The binder covered an exposed strand of a ubiquitin-like domain-containing protein from Flavobacteriaceae, the helix beside it and the nearby loops. This surface mixes hydrophobic side chains with acidic ones. All structures and outcomes here were computed, and none was tested by experiment.

Target: MADVTVNFKHPTDGRVISVTLDDSMTGQEVIGELIANEFVPASSEGYNIAIKGGRQLTNGKTLLENEVKDNDTIRVIPATDAGNITF

Starting binder: DENAIQVFRVEVYTLRRDGRRVRFNRTENMSARDFRRFLQRLIRRQREYYRGDRVRIRIRHGGETRIIDLN

The predicted pose of the binder on its target:
Amino acid sequence: MADVTVNFKHPTDGRVISVTLDDSMTGQEVIGELIANEFVPASSEGYNIAIKGGRQLTNGKTLLENEVKDNDTIRVIPATDAGNITF
Amino acid sequence: DENAIQVFRVEVYTLRRDGRRVRFNRTENMSARDFRRFLQRLIRRQREYYRGDRVRIRIRHGGETRIIDLN
Repeated sequence: MADVTVNFKHPTDGRVISVTLDDSMTGQEVIGELIANEFVPASSEGYNIAIKGGRQLTNGKTLLENEVKDNDTIRVIPATDAGNITF
Repeated sequence: DENAIQVFRVEVYTLRRDGRRVRFNRTENMSARDFRRFLQRLIRRQREYYRGDRVRIRIRHGGETRIIDLN
């Protein structure tokens, strides 16, 4: 169990914030923190997160299990009901 | 001038009920008026989303430090 520091990139305006997280947090828990910290608005449709240049994170797995590394940039991707969700 | 763009360094430290610790570090470049509105929204979200969690907000601005504790 260790801390990881990453950069989140805002889905529409490209703002970047630095966040230090317990690597035992899941992708879903991380998304909750982004909302609670006013980085993104709450959304009934939700969000996904993806490592820049890599795959979308699995929301049910921890950051460690998703192989998140220190100083990774993670894109925040709004889910939509328009069919942009990856299946 | 409350309309001038200023630099606010904001750290949100949260101790979650499950013992996990989260630190959000960000720099906000905005007017003092906009920062007050942002801070009001931030406090509201912390209280709504993580009821019962311990939250400390540390704000550094112009050589001053302000600490706000939520519970």

The 71-residue binder laid its second strand along the target's strand and its helix against the target's helix. Each mutant was made from the parent, the best design up to that point, and all substitutions are in the binder.

## Mutant 1: V22Y, F24M

V22 rested on target M25 and E33, while F24 nestled among target I17, V19, E33, L34 and N37. The mutant underperformed badly in silico and could not be placed reliably on the target. Losing the central aromatic ring was a plausible cause, though neither substitution was tested alone.

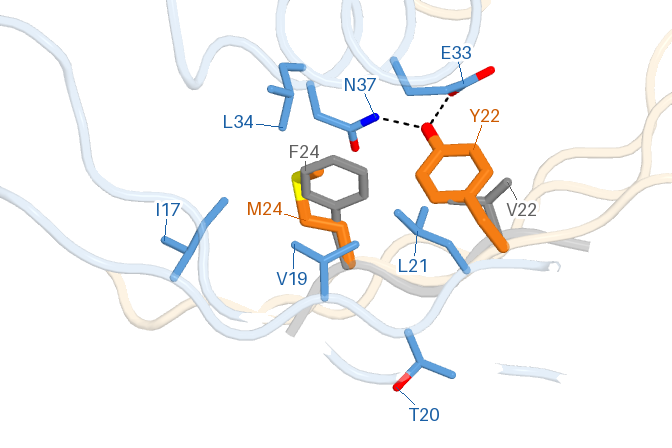
F24M and V22Y near target I17, V19, E33 and L34, with old side chains gray, new ones orange and target residues blue. These views use one predicted model apiece and draw its polar contacts as dashes; a bond that most other predictions lack is treated as absent in the text.

## Mutant 2: R26E, R41L

R26 touched target I17 and hydrogen-bonded to the N37 backbone; R41 formed a salt bridge with target E38. The pair underperformed, leaving no dependable binding geometry. Removing two positive charges and adding a negative one probably suited this acidic surface poorly.

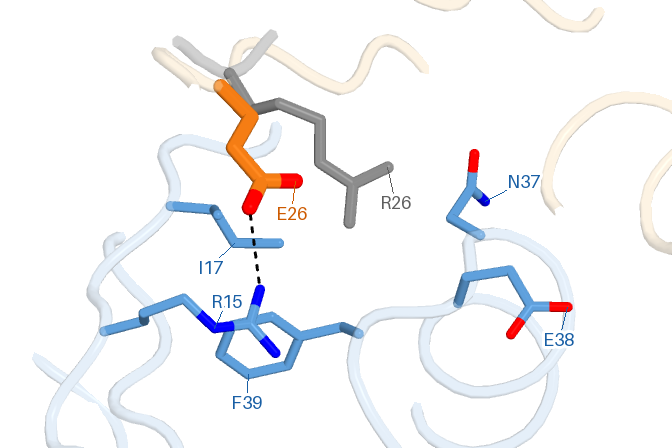
R26E beside target R15, I17, N37 and E38.

## Mutant 3: R45Q

R45 lay against target A36 and E38, forming a salt bridge with the latter. In silico, the mutant was about level with the parent and was not kept. Glutamine still touched E38 and hydrogen-bonded to the target's I35 backbone, so the salt bridge appeared replaceable.

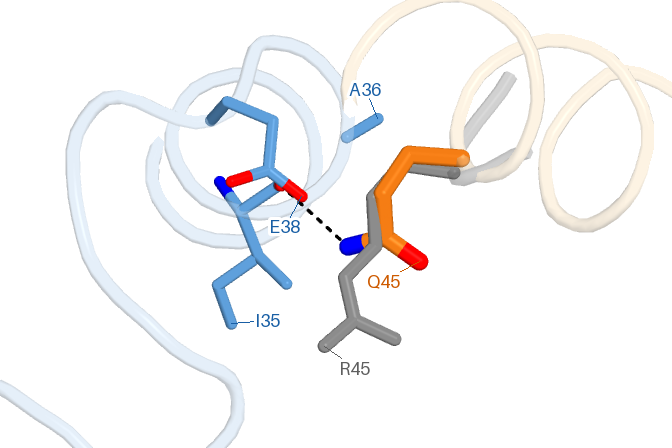
R45Q with target I35, A36 and E38.

## Mutant 4: R16T, L42F

R16 paired with target E33, and L42 leaned on target N37. This mutant underperformed the parent. F42 reached both N37 and E38, but T16 made no lasting contact, so the lost salt bridge may have outweighed the added packing.

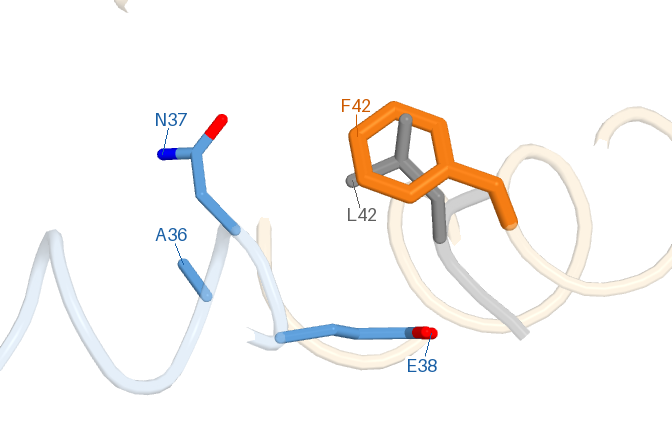
L42F with target A36, N37 and E38.

## Mutant 5: L42F, Q46Y

Alongside L42's contact with target N37, Q46 hydrogen-bonded to N37 and the target's A36 backbone. The combination underperformed in silico. Y46 touched and bonded to N37 but lost the backbone bond. Two new rings may have crowded the helix end, and L42F, shared with the previous mutant, was a suspect in both.

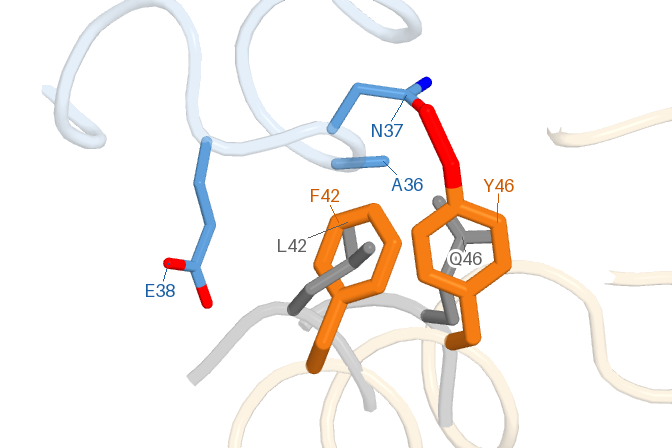
Q46Y and L42F around target A36, N37 and E38.

## Mutant 6: R23H

R23 formed a salt bridge with target D3, and met target T20 through both packing and a backbone-to-backbone hydrogen bond. The mutant outperformed the start and became the parent. Histidine kept only the backbone bond, which does little to explain the gain. Elsewhere, binder E28 gained a salt bridge to target R15, which may have helped, although binder R26 also came close to that like charge.

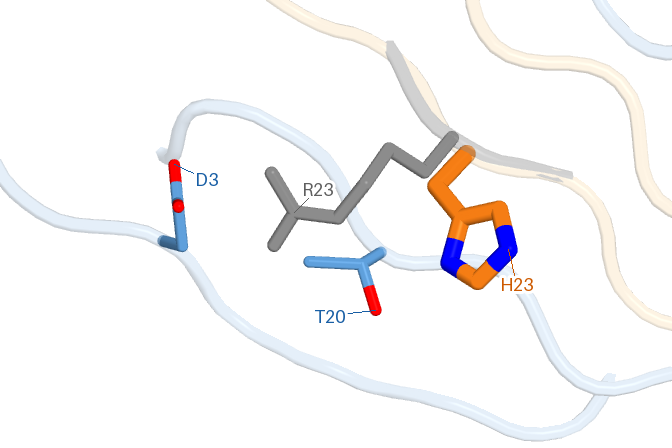
R23H with target D3 and T20.

## Mutant 7: V12Q, R26H

V12 only grazed target N37; R26 contacted target I17 and the N37 backbone, near R15. Together the substitutions underperformed. Q12 bonded to and touched N37, H26 kept only I17, and binder Q46 lost its bond to the target's A36 backbone. The new side-chain bond perhaps failed to repay two lost backbone bonds.

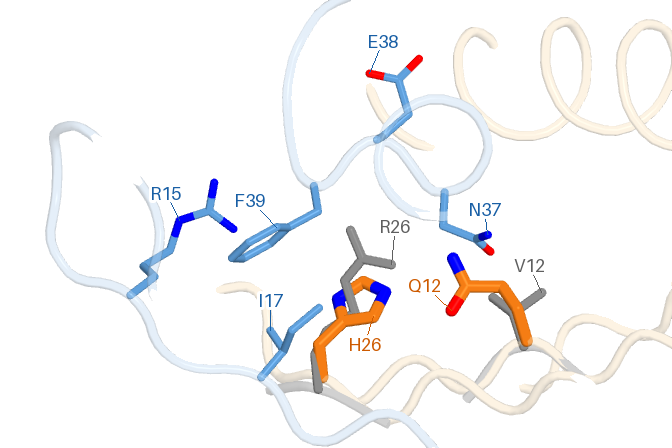
R26H and V12Q near target R15, I17 and N37.

## Mutant 8: R21E, V22I

R21 brushed target T20, L21 and D22, while V22 sat against target L21, M25 and E33. The mutant roughly matched the parent in silico, so the parent stayed. E21 remained peripheral and I22 retained M25 and E33, suggesting tolerance for a charge reversal at the margin and a slightly larger branched side chain.

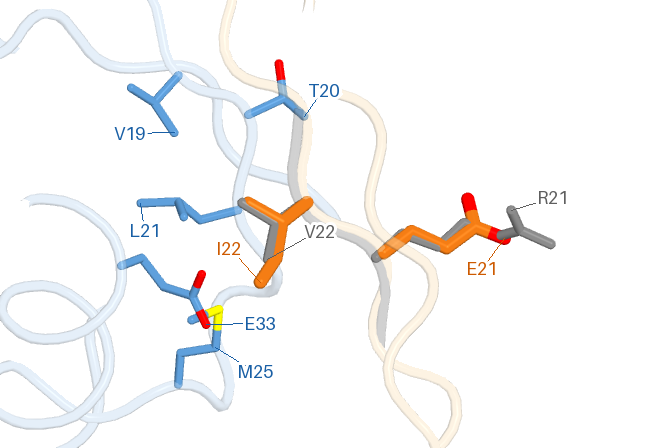
V22I and R21E with target T20, L21, M25 and E33.

## Mutant 9: R26Y, E28Y

R26 touched target I17 and the N37 backbone, and E28 held the salt bridge to target R15. The two tyrosines underperformed the parent. Y26 kept only I17, and Y28 found no stable partner. The broken charge pair was one likely cost.

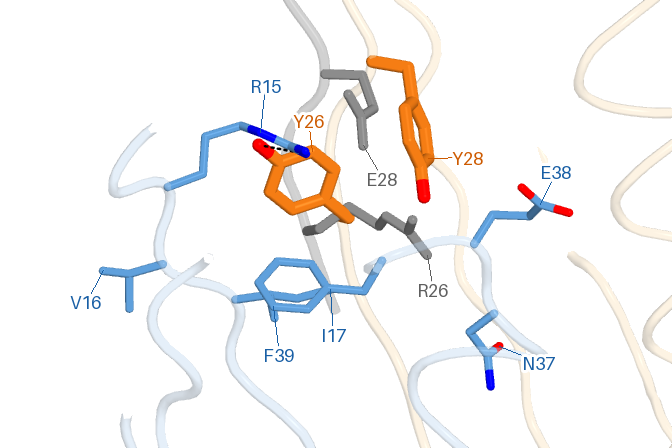
R26Y and E28Y near target R15, I17 and N37.

## Mutant 10: R20H, V22Y

R20 touched target D22 and M25, bonded to the S24 backbone and paired with E29; V22 contacted target L21, M25 and E33. In silico, the mutant underperformed. H20 reached S24 and M25 without the salt bridge, and Y22 gave up L21 and M25 while bonding to E33. Either loss could have mattered. A binding geometry survived V22Y here, hinting that F24M was the more disruptive substitution in mutant 1.

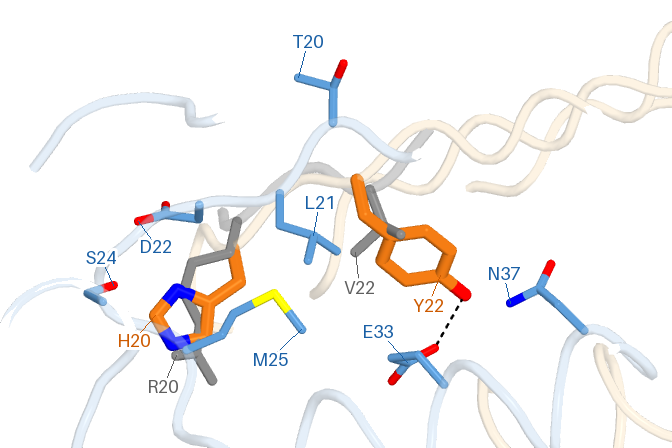
V22Y and R20H with target L21, S24, M25 and E33.

## Mutant 11: H23R, Y49H

H23 made the backbone bond to target T20, and Y49 covered target G32 and A36. This pairing underperformed. R23 kept the bond, while H49 touched only A36. The smaller ring probably covered the helix less well, but undoing the earlier gain at position 23 could also account for the result.

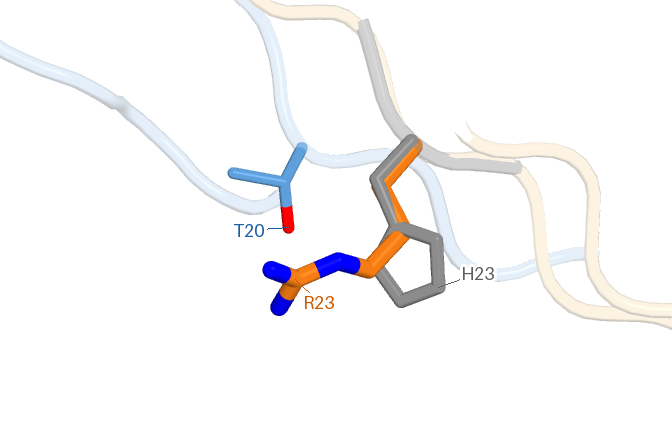
H23R beside target T20.

## Mutant 12: F24R

F24 filled the space between the target's strand and helix, contacting I17, V19, E33, L34 and N37. This single substitution underperformed by a wide margin in silico, and no credible complex emerged. Arginine presumably put a charge into a largely hydrophobic site, for which nearby E33 could not compensate.

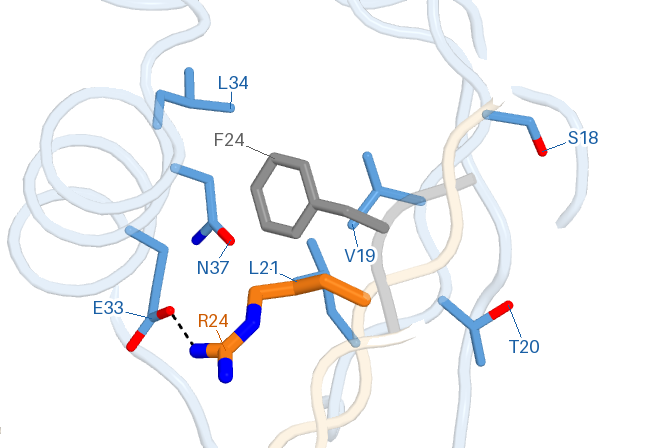
F24R among target V19, E33, L34 and N37.

## Mutant 13: R16K, N25R

R16 paired with target E33, and N25 met target S18 backbone to backbone. The mutant outperformed the parent and replaced it. K16 preserved the salt bridge. R25 kept the backbone bond, packed against S18 and added hydrogen bonds to S18 and target T20. Its reach across these hydroxyl-bearing residues was the likelier benefit, though it was not isolated.

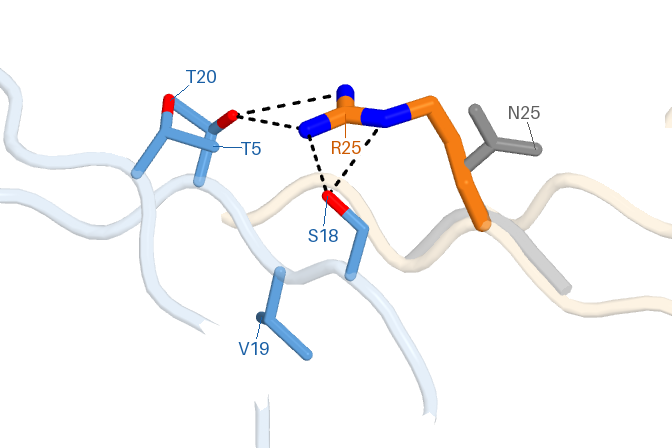
N25R with target T5, S18, V19 and T20.

## Mutant 14: R26M, Q46L

R26 touched target I17 and bonded to the N37 and E38 backbone, close to R15; Q46 bonded to the target's A36 backbone. The pair outperformed in silico and was carried forward. M26 kept I17, and L46 settled against N37. Relieving repulsion from R15 while adding nonpolar packing may have outweighed the lost hydrogen bonds. Histidine and tyrosine at 26 had also removed the charge, so methionine's flexibility or the partner substitutions probably mattered too.

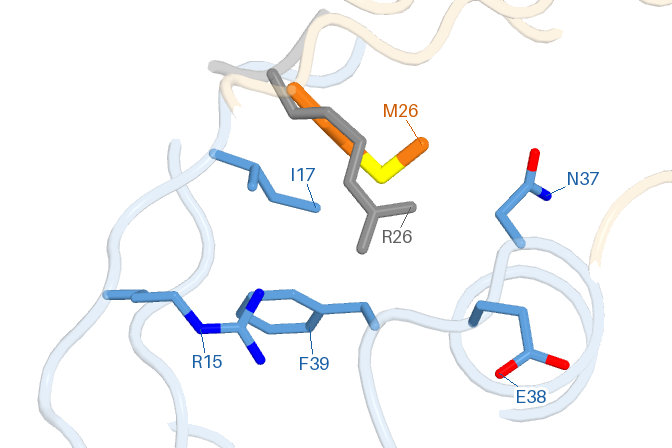
R26M with target R15, I17, N37 and E38.

## Mutant 15: T14V, R45S

T14 had no persistent target contact, while R45 touched target E38 and formed a salt bridge with it. Outperforming the parent, this mutant took its place. V14 likewise made no steady contact, and S45 hydrogen-bonded to the target's A36 backbone. Serine may have fitted the helix end better, or valine may have steadied the binder's strand; the two effects were not separated.

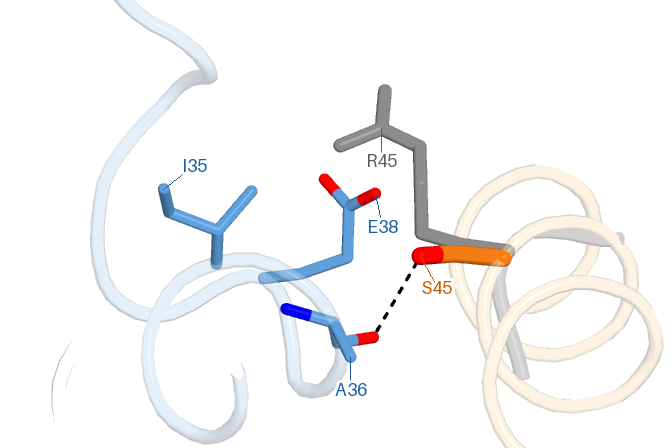
R45S with target I35, A36 and E38.

## Mutant 16: Y50T

Y50 lay against target E33 and hydrogen-bonded to E33 and N37. The mutant underperformed in silico and was dropped. T50 merely grazed target A36, and binder Y49 lost its contact with target G32 and its bond to E33. Threonine was probably too short to replace the ring and its hydroxyl.

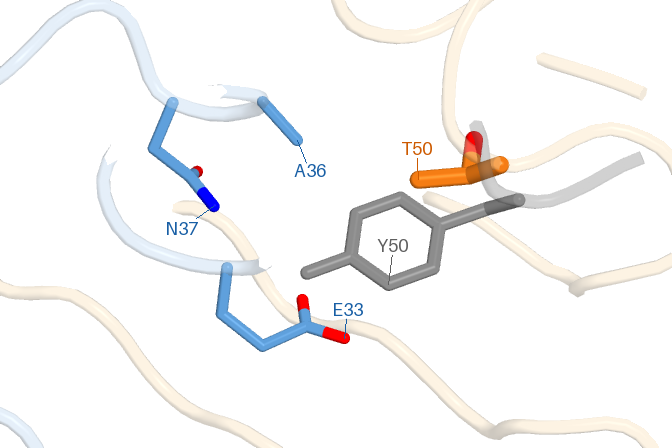
Y50T with target E33, A36 and N37.

## The resulting design

Mutant 15 was the best overall, carrying T14V, R16K, R23H, N25R, R26M, R45S and Q46L. It far outperformed the start in silico, with a confidently predicted interface.

Final binder: DENAIQVFRVEVYVLKRDGRRVHFRMTENMSARDFRRFLQRLIRSLREYYRGDRVRIRIRHGGETRIIDLN

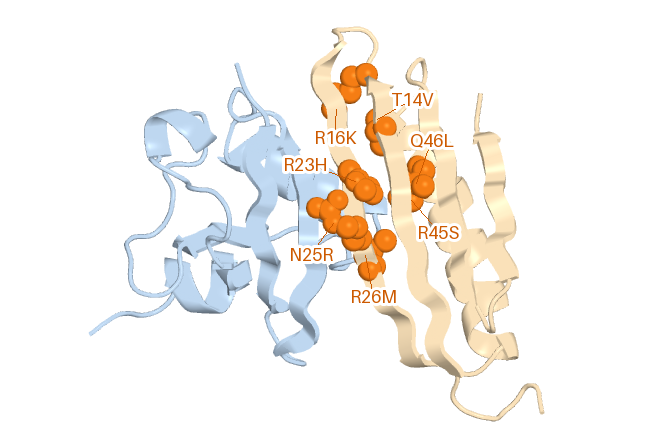
The final complex, with the target pale blue, the binder pale orange and side chains that differ from the start as orange spheres.

## What the target wants

The predictions favored phenylalanine at binder position 24, among target I17, V19 and L34, flanked by backbone pairing from positions 23 and 25 to target T20 and S18. Histidine suited 23, a long hydrogen-bonding arginine appeared to suit 25, and a branched aliphatic side chain fitted 22.

Around this core, the preferred designs kept positive charges at binder 16, 20 and 41, opposite target E33, E29 and E38, and a negative charge at 28, opposite target R15. Tyrosines at 49 and 50 covered the target helix, with serine at 45 and leucines at 42 and 46 near its end, and methionine at 26 on target I17.

The clearest things to avoid were a charge at 24 and shortening Y50. Paired substitutions also argued, less firmly, against aromatic rings at 22, 26, 42 and 46. Salt bridges were not equally valuable: those from binder 23 and 45 were given up with no predicted penalty.